The target was an ATP-cone domain-containing protein from Litoribrevibacter.

Target sequence: MNRTYKLIAEQGLPKFFLDGAQKYPFDAEKIFQDFYMLGKETREFKGRDASDLTNKALAIISSHKQQDAVGRSDVHNIITDLLYMCGYAKAAIFVKQRQQLQS

Starting nanobody (VHH) sequence: QVQLVESGGGLVQAGGSLRLSCAASGFTFNLSLMHWYRQAPGKEREWVAAIFAGTGSTHYADSVKGRFTISRDNAKNTVYLQMNSLKPEDTAVYYCNVLDFSNRPTTKNYWGQGTQVTVSA

Computed backbone of the complex, before any changes:
């Protein structure tokens, strides 16, 4: 589990997560746990799929980082689009609704 | 075989516009994330814009928001970058890039040859 996204983390993850003007430490493990819980709650995917989604999301986030940082809304949008494209529509809707409530 | 062919680069005066094209073949377009990157002399390659080909959702680097628009034509397997209000600092080689999600567990990454954009004062 941790081996796969740990390798991607060593390949240039952002150091910071931006929420407006505030910087927070980037947390790749939370992204995995979010995918894991989404798969369980929607019954759309399992732990191996959650690891695969995490690796894909981290690759995209690494590509879009600017000044070692990535925006919170950008991460939510990336996760939502990735879930839709992979066929996990219920999970994508959960993420999109959660983002709308937080903004 | 995957092929990415950029076109549309050239010389333009500041304030002008250019439209770049990236014609793609050899992969499942709807299961891909298409990017534009650019690299100016002496600088590292930087991300400019992205489009999820399947959903049409777009993302932009802060330096180009409001000036550049990424779009797609799924019938032609082509991605475009409309660049308006061009500035000399936009001068760079622009590269098309694909992240192909159709194969699991690997994500395949493909690059075009690049097209030069030069913006004169």
């Amino acid at each position: 589990m941790n081996r796969t996204y740990k390798l991607i983390a060593e390949q240039g993850l952002p150091k910071f997560f931006l929420d407006g003007a505030q910087k927070y430490p980037f947390d790749a493990e939370k992204i995995f746990q979010d995918f894991y819980m989404l798969g369980k709650e929607t019954r759309e995917f399992k732990g191996r799929d959650a690891s695969d989604l995490t690796n894909k999301a981290l690759a995209i986030i690494s590509s879009h980082k600017q000044q070692d940082a990535v925006g919170r809304s950008d991460v939510h949008n990336i996760i939502t689009d990735l879930l839709y494209m992979c066929g996990y529509a219920k999970a994508a809707i959960f993420v999109k609704q959660r983002q709308q409530l937080q903004s | 075989q995957v092929q990415l062919v950029e076109s549309g680069g050239g010389l333009v005066q500041a304030g002008g516009s250019l439209r770049l094209s990236c014609a793609a073949s050899g992969f499942t377009f709807n299961l891909s994330l298409m990017h534009w990157y650019r690299q100016a002399p002496g600088k590292e390659r930087e991300w400019v814009a992205a489009i999820f080909a399947g959903t049409g959702s777009t993302h932009y680097a802060d330096s180009v928001k409001g000036r550049f628009t990424i779009s797609r034509d799924n019938a032609k397997n082509t991605v475009y970058l409309q660049m308006n209000s061009l500035k000399p600092e936009d001068t760079a080689v622009y590269y098309c890039n694909v992240l192909d999600f159709s194969n699991r567990p690997t994500t395949k990454n493909y690059w075009g040859q690049g097209t030069q954009v030069t913006v004169s004062a």

All structures and binding effects described here were computed, not measured.

## Variant 1

In the G54I/K108N variant, predicted recognition of the target was far poorer than in the starting design. Binder G54 in CDR2 had only grazed target M85, and binder K108 in CDR3 had made no stable contact. The variant could not be placed reliably on the target, a result those sparse contacts did not explain.

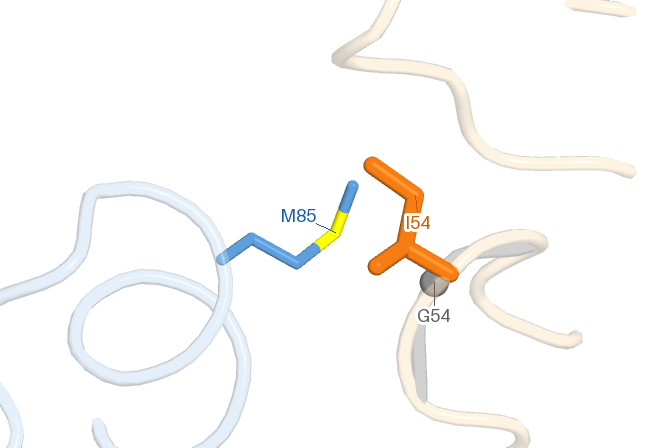
Binder swap G54I beside target M85, with the old side chain gray, the new one orange and target residues blue. Only one of the repeated predictions is pictured each time, with dashes for its possible hydrogen bonds; the text counts only contacts that most of the models share.

## Variant 2

With L33V/G54I made in the starting design, predicted binding was greatly improved. Binder V33 in CDR1 kept leucine's contact with target I60, while binder I54 and L31 now packed against target M85. Binder F101 lost target L82. A smaller side chain at 33 and more nonpolar surface around the methionine may have improved the fit together. Since G54I also appeared in variant 1, it alone decided neither outcome. This variant became the current lead.

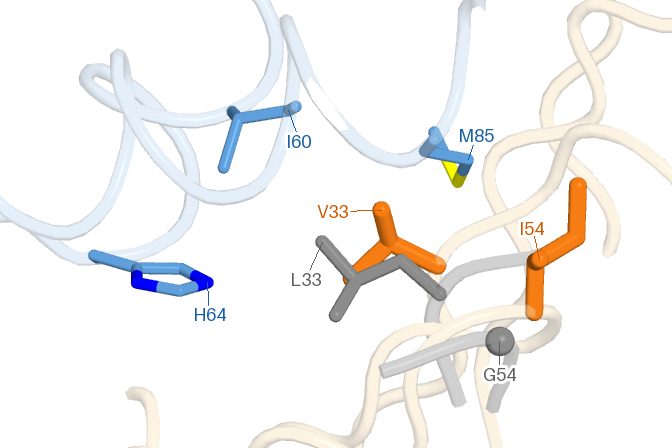
Binder swaps L33V/G54I with target I60, H64 and M85.

## Variant 3

When L31S/A53P/T107Q was applied to the current lead, predicted binding went down. Binder L31 in CDR1 had rested against target M85 and C86, whereas serine hardly reached M85. Binder P53 gained that methionine, and binder Q107 hydrogen-bonded to the target I8 backbone. However, binder V33 shifted from target I60 to M85, and binder I54 lost M85. The disrupted hydrophobic packing probably outweighed the gains.

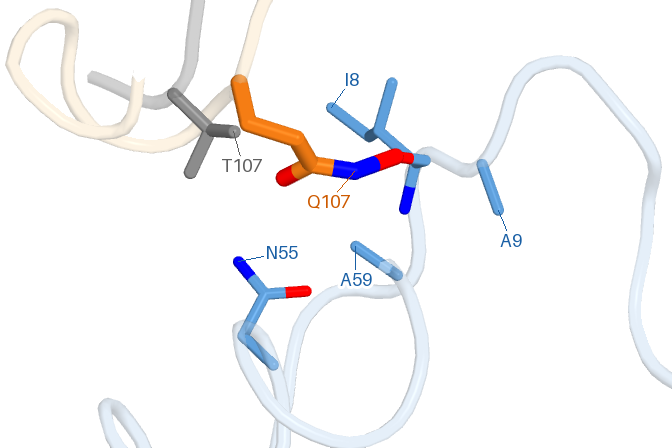
Binder swap T107Q with target I8, A9, N55 and A59.

## Variant 4

T107F/N109M was expected to leave affinity about the same. In CDR3, binder F107 lay against target I8 and A59, where threonine had only brushed I8, but binder M109 gave up asparagine's contact with target E10. The effects may have cancelled, or both may have been minor. Neither swap was kept.

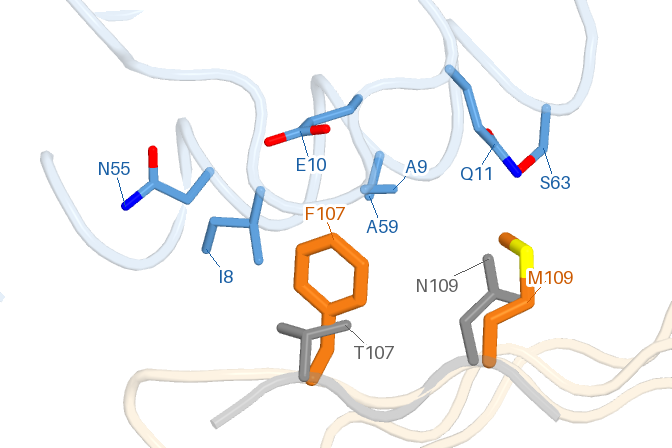
Binder swaps T107F/N109M with target I8, A9, E10, Q11, A59 and S63.

## Variant 5

The V33F/L99K variant's predicted affinity decreased sharply. Binder V33 and the CDR3 residue L99 had both contacted target I60, with L99 also covering target A59. No reliable complex was obtained. An aromatic ring may have crowded this nonpolar patch, and a lysine charge would be costly to bury there.

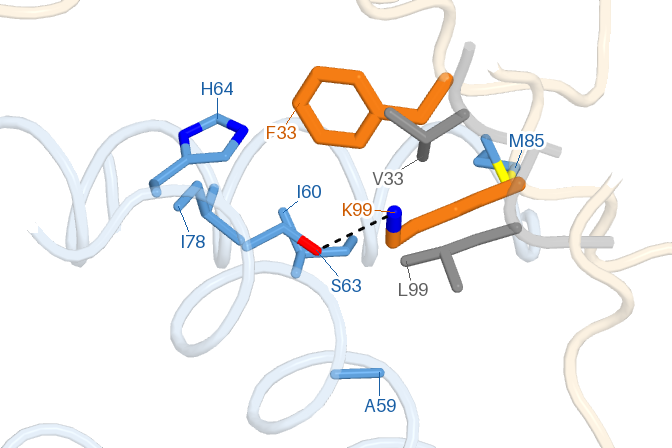
Binder swaps V33F/L99K with target A59, I60, S63, H64, I78 and M85.

## Variant 6

L31I/F52I/R104G was modelled as a strongly affinity-reducing change. Binder F52 in CDR2 had spanned target I60, D81, L82 and M85, binder L31 had met target M85 and C86, and binder R104 had formed salt bridges with target D49 and D52. The variant's binding mode was uncertain. Loss of the broad ring, loss of the charge or altered branching at 31 could each have contributed.

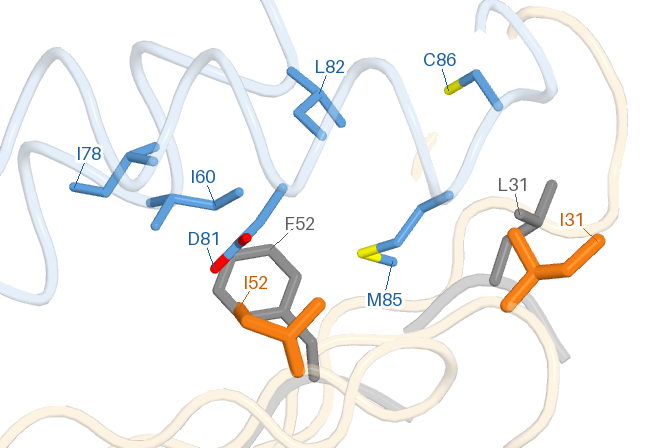
Binder swaps L31I/F52I with target I60, D81, L82, M85 and C86.

## Variant 7

In the F52Y/L99I variant, computed recognition of the target was far poorer. Binder Y52 kept target I60, D81 and M85 but lost L82, and binder I99 kept target A59 but lost I60. Both swaps were conservative, suggesting that this surface had little tolerance for an added hydroxyl, a shifted branch point or the two together.

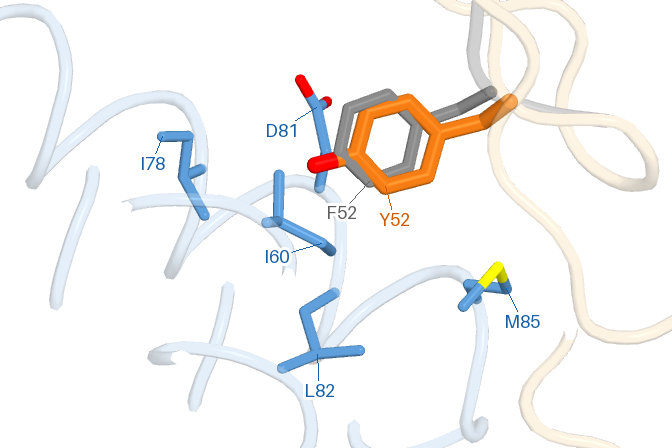
Binder swap F52Y with target I60, I78, D81, L82 and M85.

## Variant 8

With L99Q/R104Y made, binding was predicted to be severely compromised. Binder Q99 replaced leucine's nonpolar packing with hydrogen bonds to target S63 and the A59 backbone. Binder Y104 lay against target D52 and K56 without arginine's salt bridges. Polar groups must shed water to pair, so the new bonds probably did not repay what was lost.

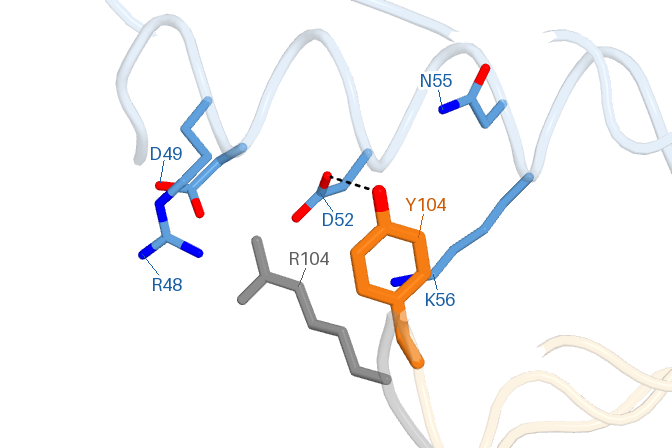
Binder swap R104Y with target R48, D49, D52, N55 and K56.

## Variant 9

When L31A/I54A/L99E was applied, modelled binding went down steeply. Neither alanine kept its predecessor's contact with target M85. The binder adopted a different orientation, in which its E99 hydrogen-bonded to target Y36 instead of covering target A59 and I60. Trimming nonpolar side chains while adding a charge plausibly destabilized the original arrangement.

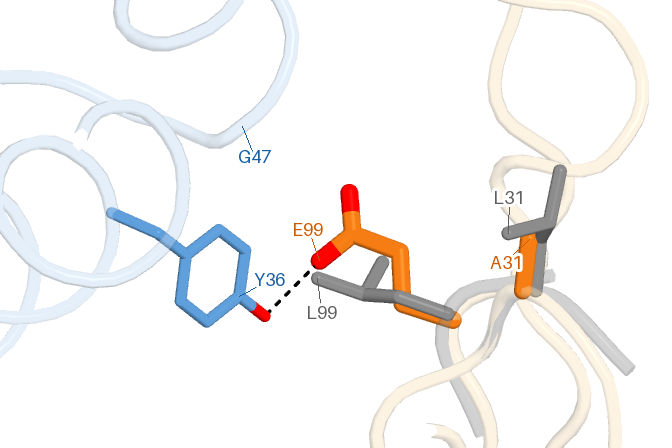
Binder swaps L31A/L99E with target Y36 and G47, the old binder superimposed on the new pose.

## Variant 10

V33F/T55P/N109P was expected to lower affinity greatly. Binder V33, T55 and N109 had contacted target I60, Y84 and E10, respectively, and the variant gave no dependable placement. The prolines may have distorted CDR2 and CDR3, although V33F, shared with variant 5, was also a candidate cause.

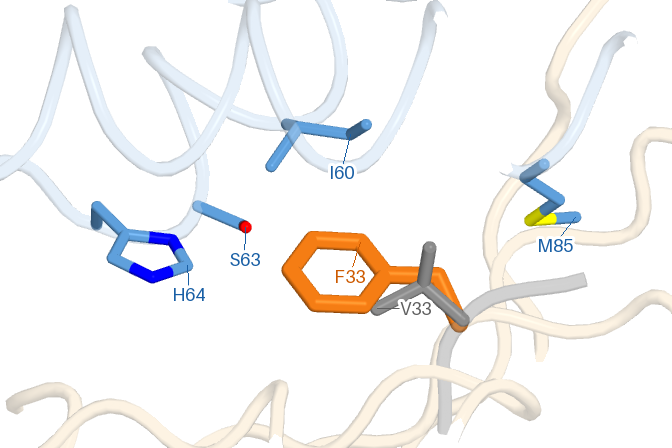
Binder swap V33F with target I60, S63, H64 and M85.

## Variant 11

The S32H/T107R/N109Q variant's predicted affinity increased. Binder R107 packed against target A59, where threonine had only skimmed target I8. Binder H32, like serine, scarcely met target M85. Binder Q109 lost the contact with target E10, and binder S57 lost its hydrogen bond to target D81. Arginine's long side chain may have added useful packing, but the contacts did not clearly explain the gain. All three swaps were carried forward in the new current lead.

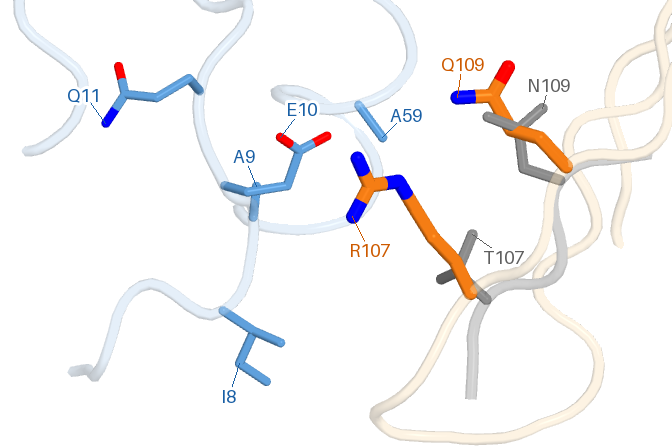
Binder swaps T107R/N109Q with target I8, A9, E10, Q11 and A59.

## Variant 12

F52D/L99F/R104K was computed to be a strongly affinity-reducing change. No trustworthy complex emerged. Binder R104 had no stable target contact in the current lead, making the other swaps likelier causes. Binder D52 would put a negative charge near target D81 and its hydrophobic neighbors, while binder F99 might be too bulky against target A59 and I60.

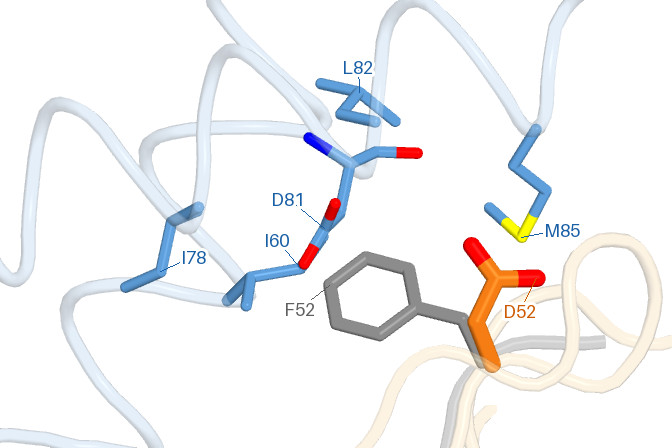
Binder swap F52D with target I60, I78, D81, L82 and M85, the variant superimposed on the earlier design's pose.

## Variant 13

In the L31R/I54T/L99N variant, predicted recognition was far poorer. Binder L31 and I54 had both contacted target M85, and binder L99 had covered target A59 and I60. The new contacts could not be assigned with confidence, but all three swaps made hydrophobic positions more polar, which probably suited these partners poorly.

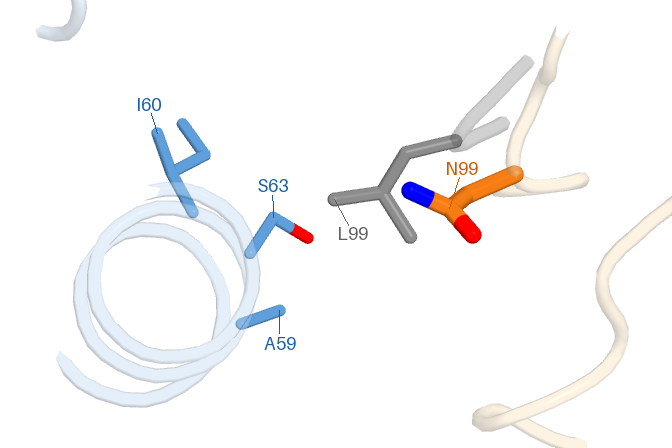
Binder swap L99N with target A59, I60 and S63, the variant superimposed on the earlier design's pose.

## Variant 14

With V33F/Q109N made, modelled binding was severely compromised. Binder V33 had packed against target I60, while binder Q109 had lacked a steady partner. Asparagine at 109 had been tolerated in earlier leads, whereas every variant containing V33F, including this one, lacked a reliable binding mode. Crowding by phenylalanine near target I60 was therefore the likeliest explanation.

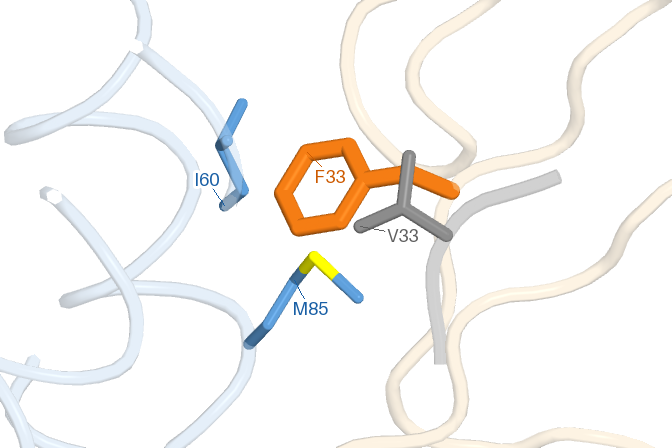
Binder swap V33F with target I60 and M85.

## Variant 15

When H32M/H35Q was applied, predicted binding dropped sharply. Binder residue 32 remained only marginally in contact with target M85. Binder H35 in CDR1 had packed against target S63 and hydrogen-bonded to target H64, while glutamine hydrogen-bonded to both. Among other shifts, binder F52 lost target L82 and binder L99 lost target A59. The histidine ring may have supported the surrounding packing, though its role was not isolated.

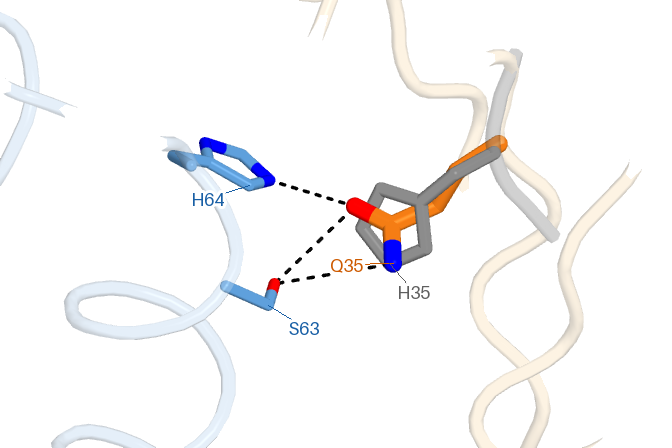
Binder swap H35Q with target S63 and H64.

## Variant 16

L31A/A53S/F101L was expected to lower affinity. Binder A31 still reached target M85, and binder residue 53 still only brushed it. In CDR3, binder L101 kept target K56 and I60 and added a backbone hydrogen bond to K56, but lost target A59. Binder Y37 also lost its hydrogen bond to target S63. The smaller side chains may have loosened the fit, despite a restored salt bridge between binder R104 and target D49.

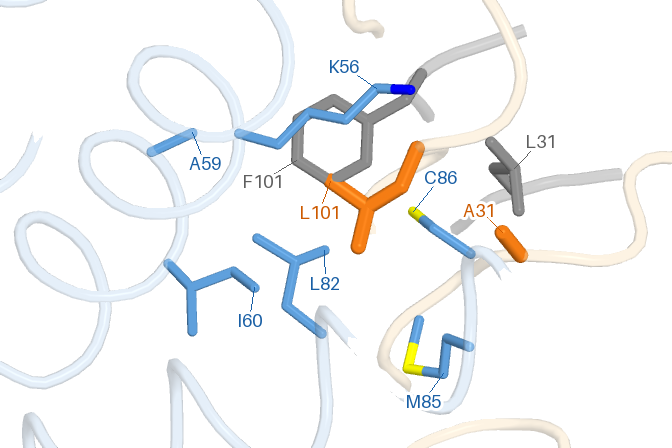
Binder swaps L31A/F101L with target K56, A59, I60, L82, M85 and C86.

## Variant 17

The H32F/F52G/H59Y variant's computed affinity decreased greatly. Its position on the target was unresolved. Binder H32 had been peripheral, but F52G removed the ring spanning target I60, D81, L82 and M85. Binder H59 in CDR2 had contacted target H64, N77 and I78 and hydrogen-bonded to target D81, an arrangement that the larger tyrosine might not preserve.

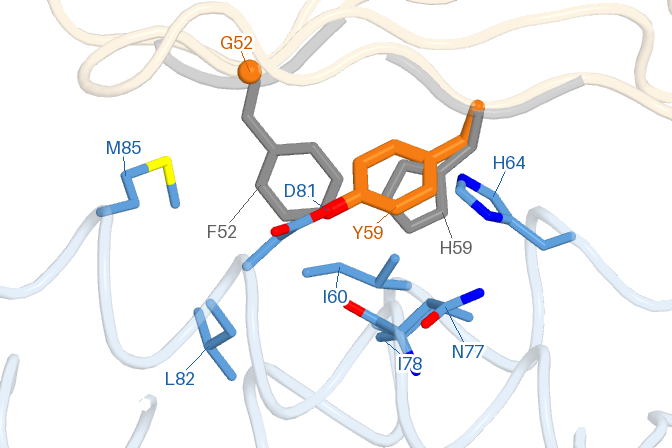
Binder swaps F52G/H59Y with target I60, H64, N77, I78, D81, L82 and M85, the variant superimposed on the earlier design's pose.

## Final design and target preferences

Variant 11 was the best design overall. It carried S32H/L33V/G54I/T107R/N109Q, had a confidently modelled interface and was predicted to bind far better than the starting design.

Final sequence: QVQLVESGGGLVQAGGSLRLSCAASGFTFNLHVMHWYRQAPGKEREWVAAIFAITGSTHYADSVKGRFTISRDNAKNTVYLQMNSLKPEDTAVYYCNVLDFSNRPTRKQYWGQGTQVTVSA

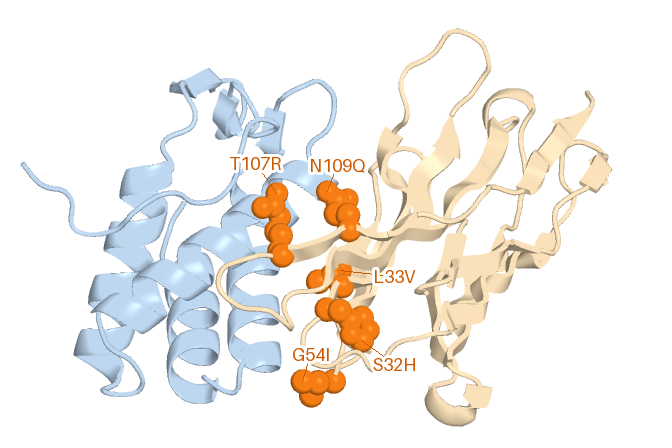
The final complex, with the target pale blue, the binder pale orange and side chains differing from the start as orange spheres.

The predictions favored closely fitted nonpolar side chains over the helical patch around target A59, I60, L82 and M85. On the binder, this meant phenylalanine at 52 and 101, leucine at 99, a compact valine at 33, and aliphatic residues at 31 and 54 against target M85. Around this core, they favored retaining the hydrogen bonds from binder H35 to target H64, binder H59 to target D81, and binder framework Y37 to the target S63 backbone. Binder positions 32, 107 and 109 appeared more permissive, with histidine, arginine and glutamine the best combination tried.

The predictions disfavored phenylalanine at binder position 33, shortened or polar side chains at 31 and 54, and every tested replacement of F52 or L99, even conservative ones. Because swaps were always combined, these preferences were inferred from recurring patterns. Variants that gained hydrogen bonds while giving up core hydrophobic packing were consistently predicted to bind less well.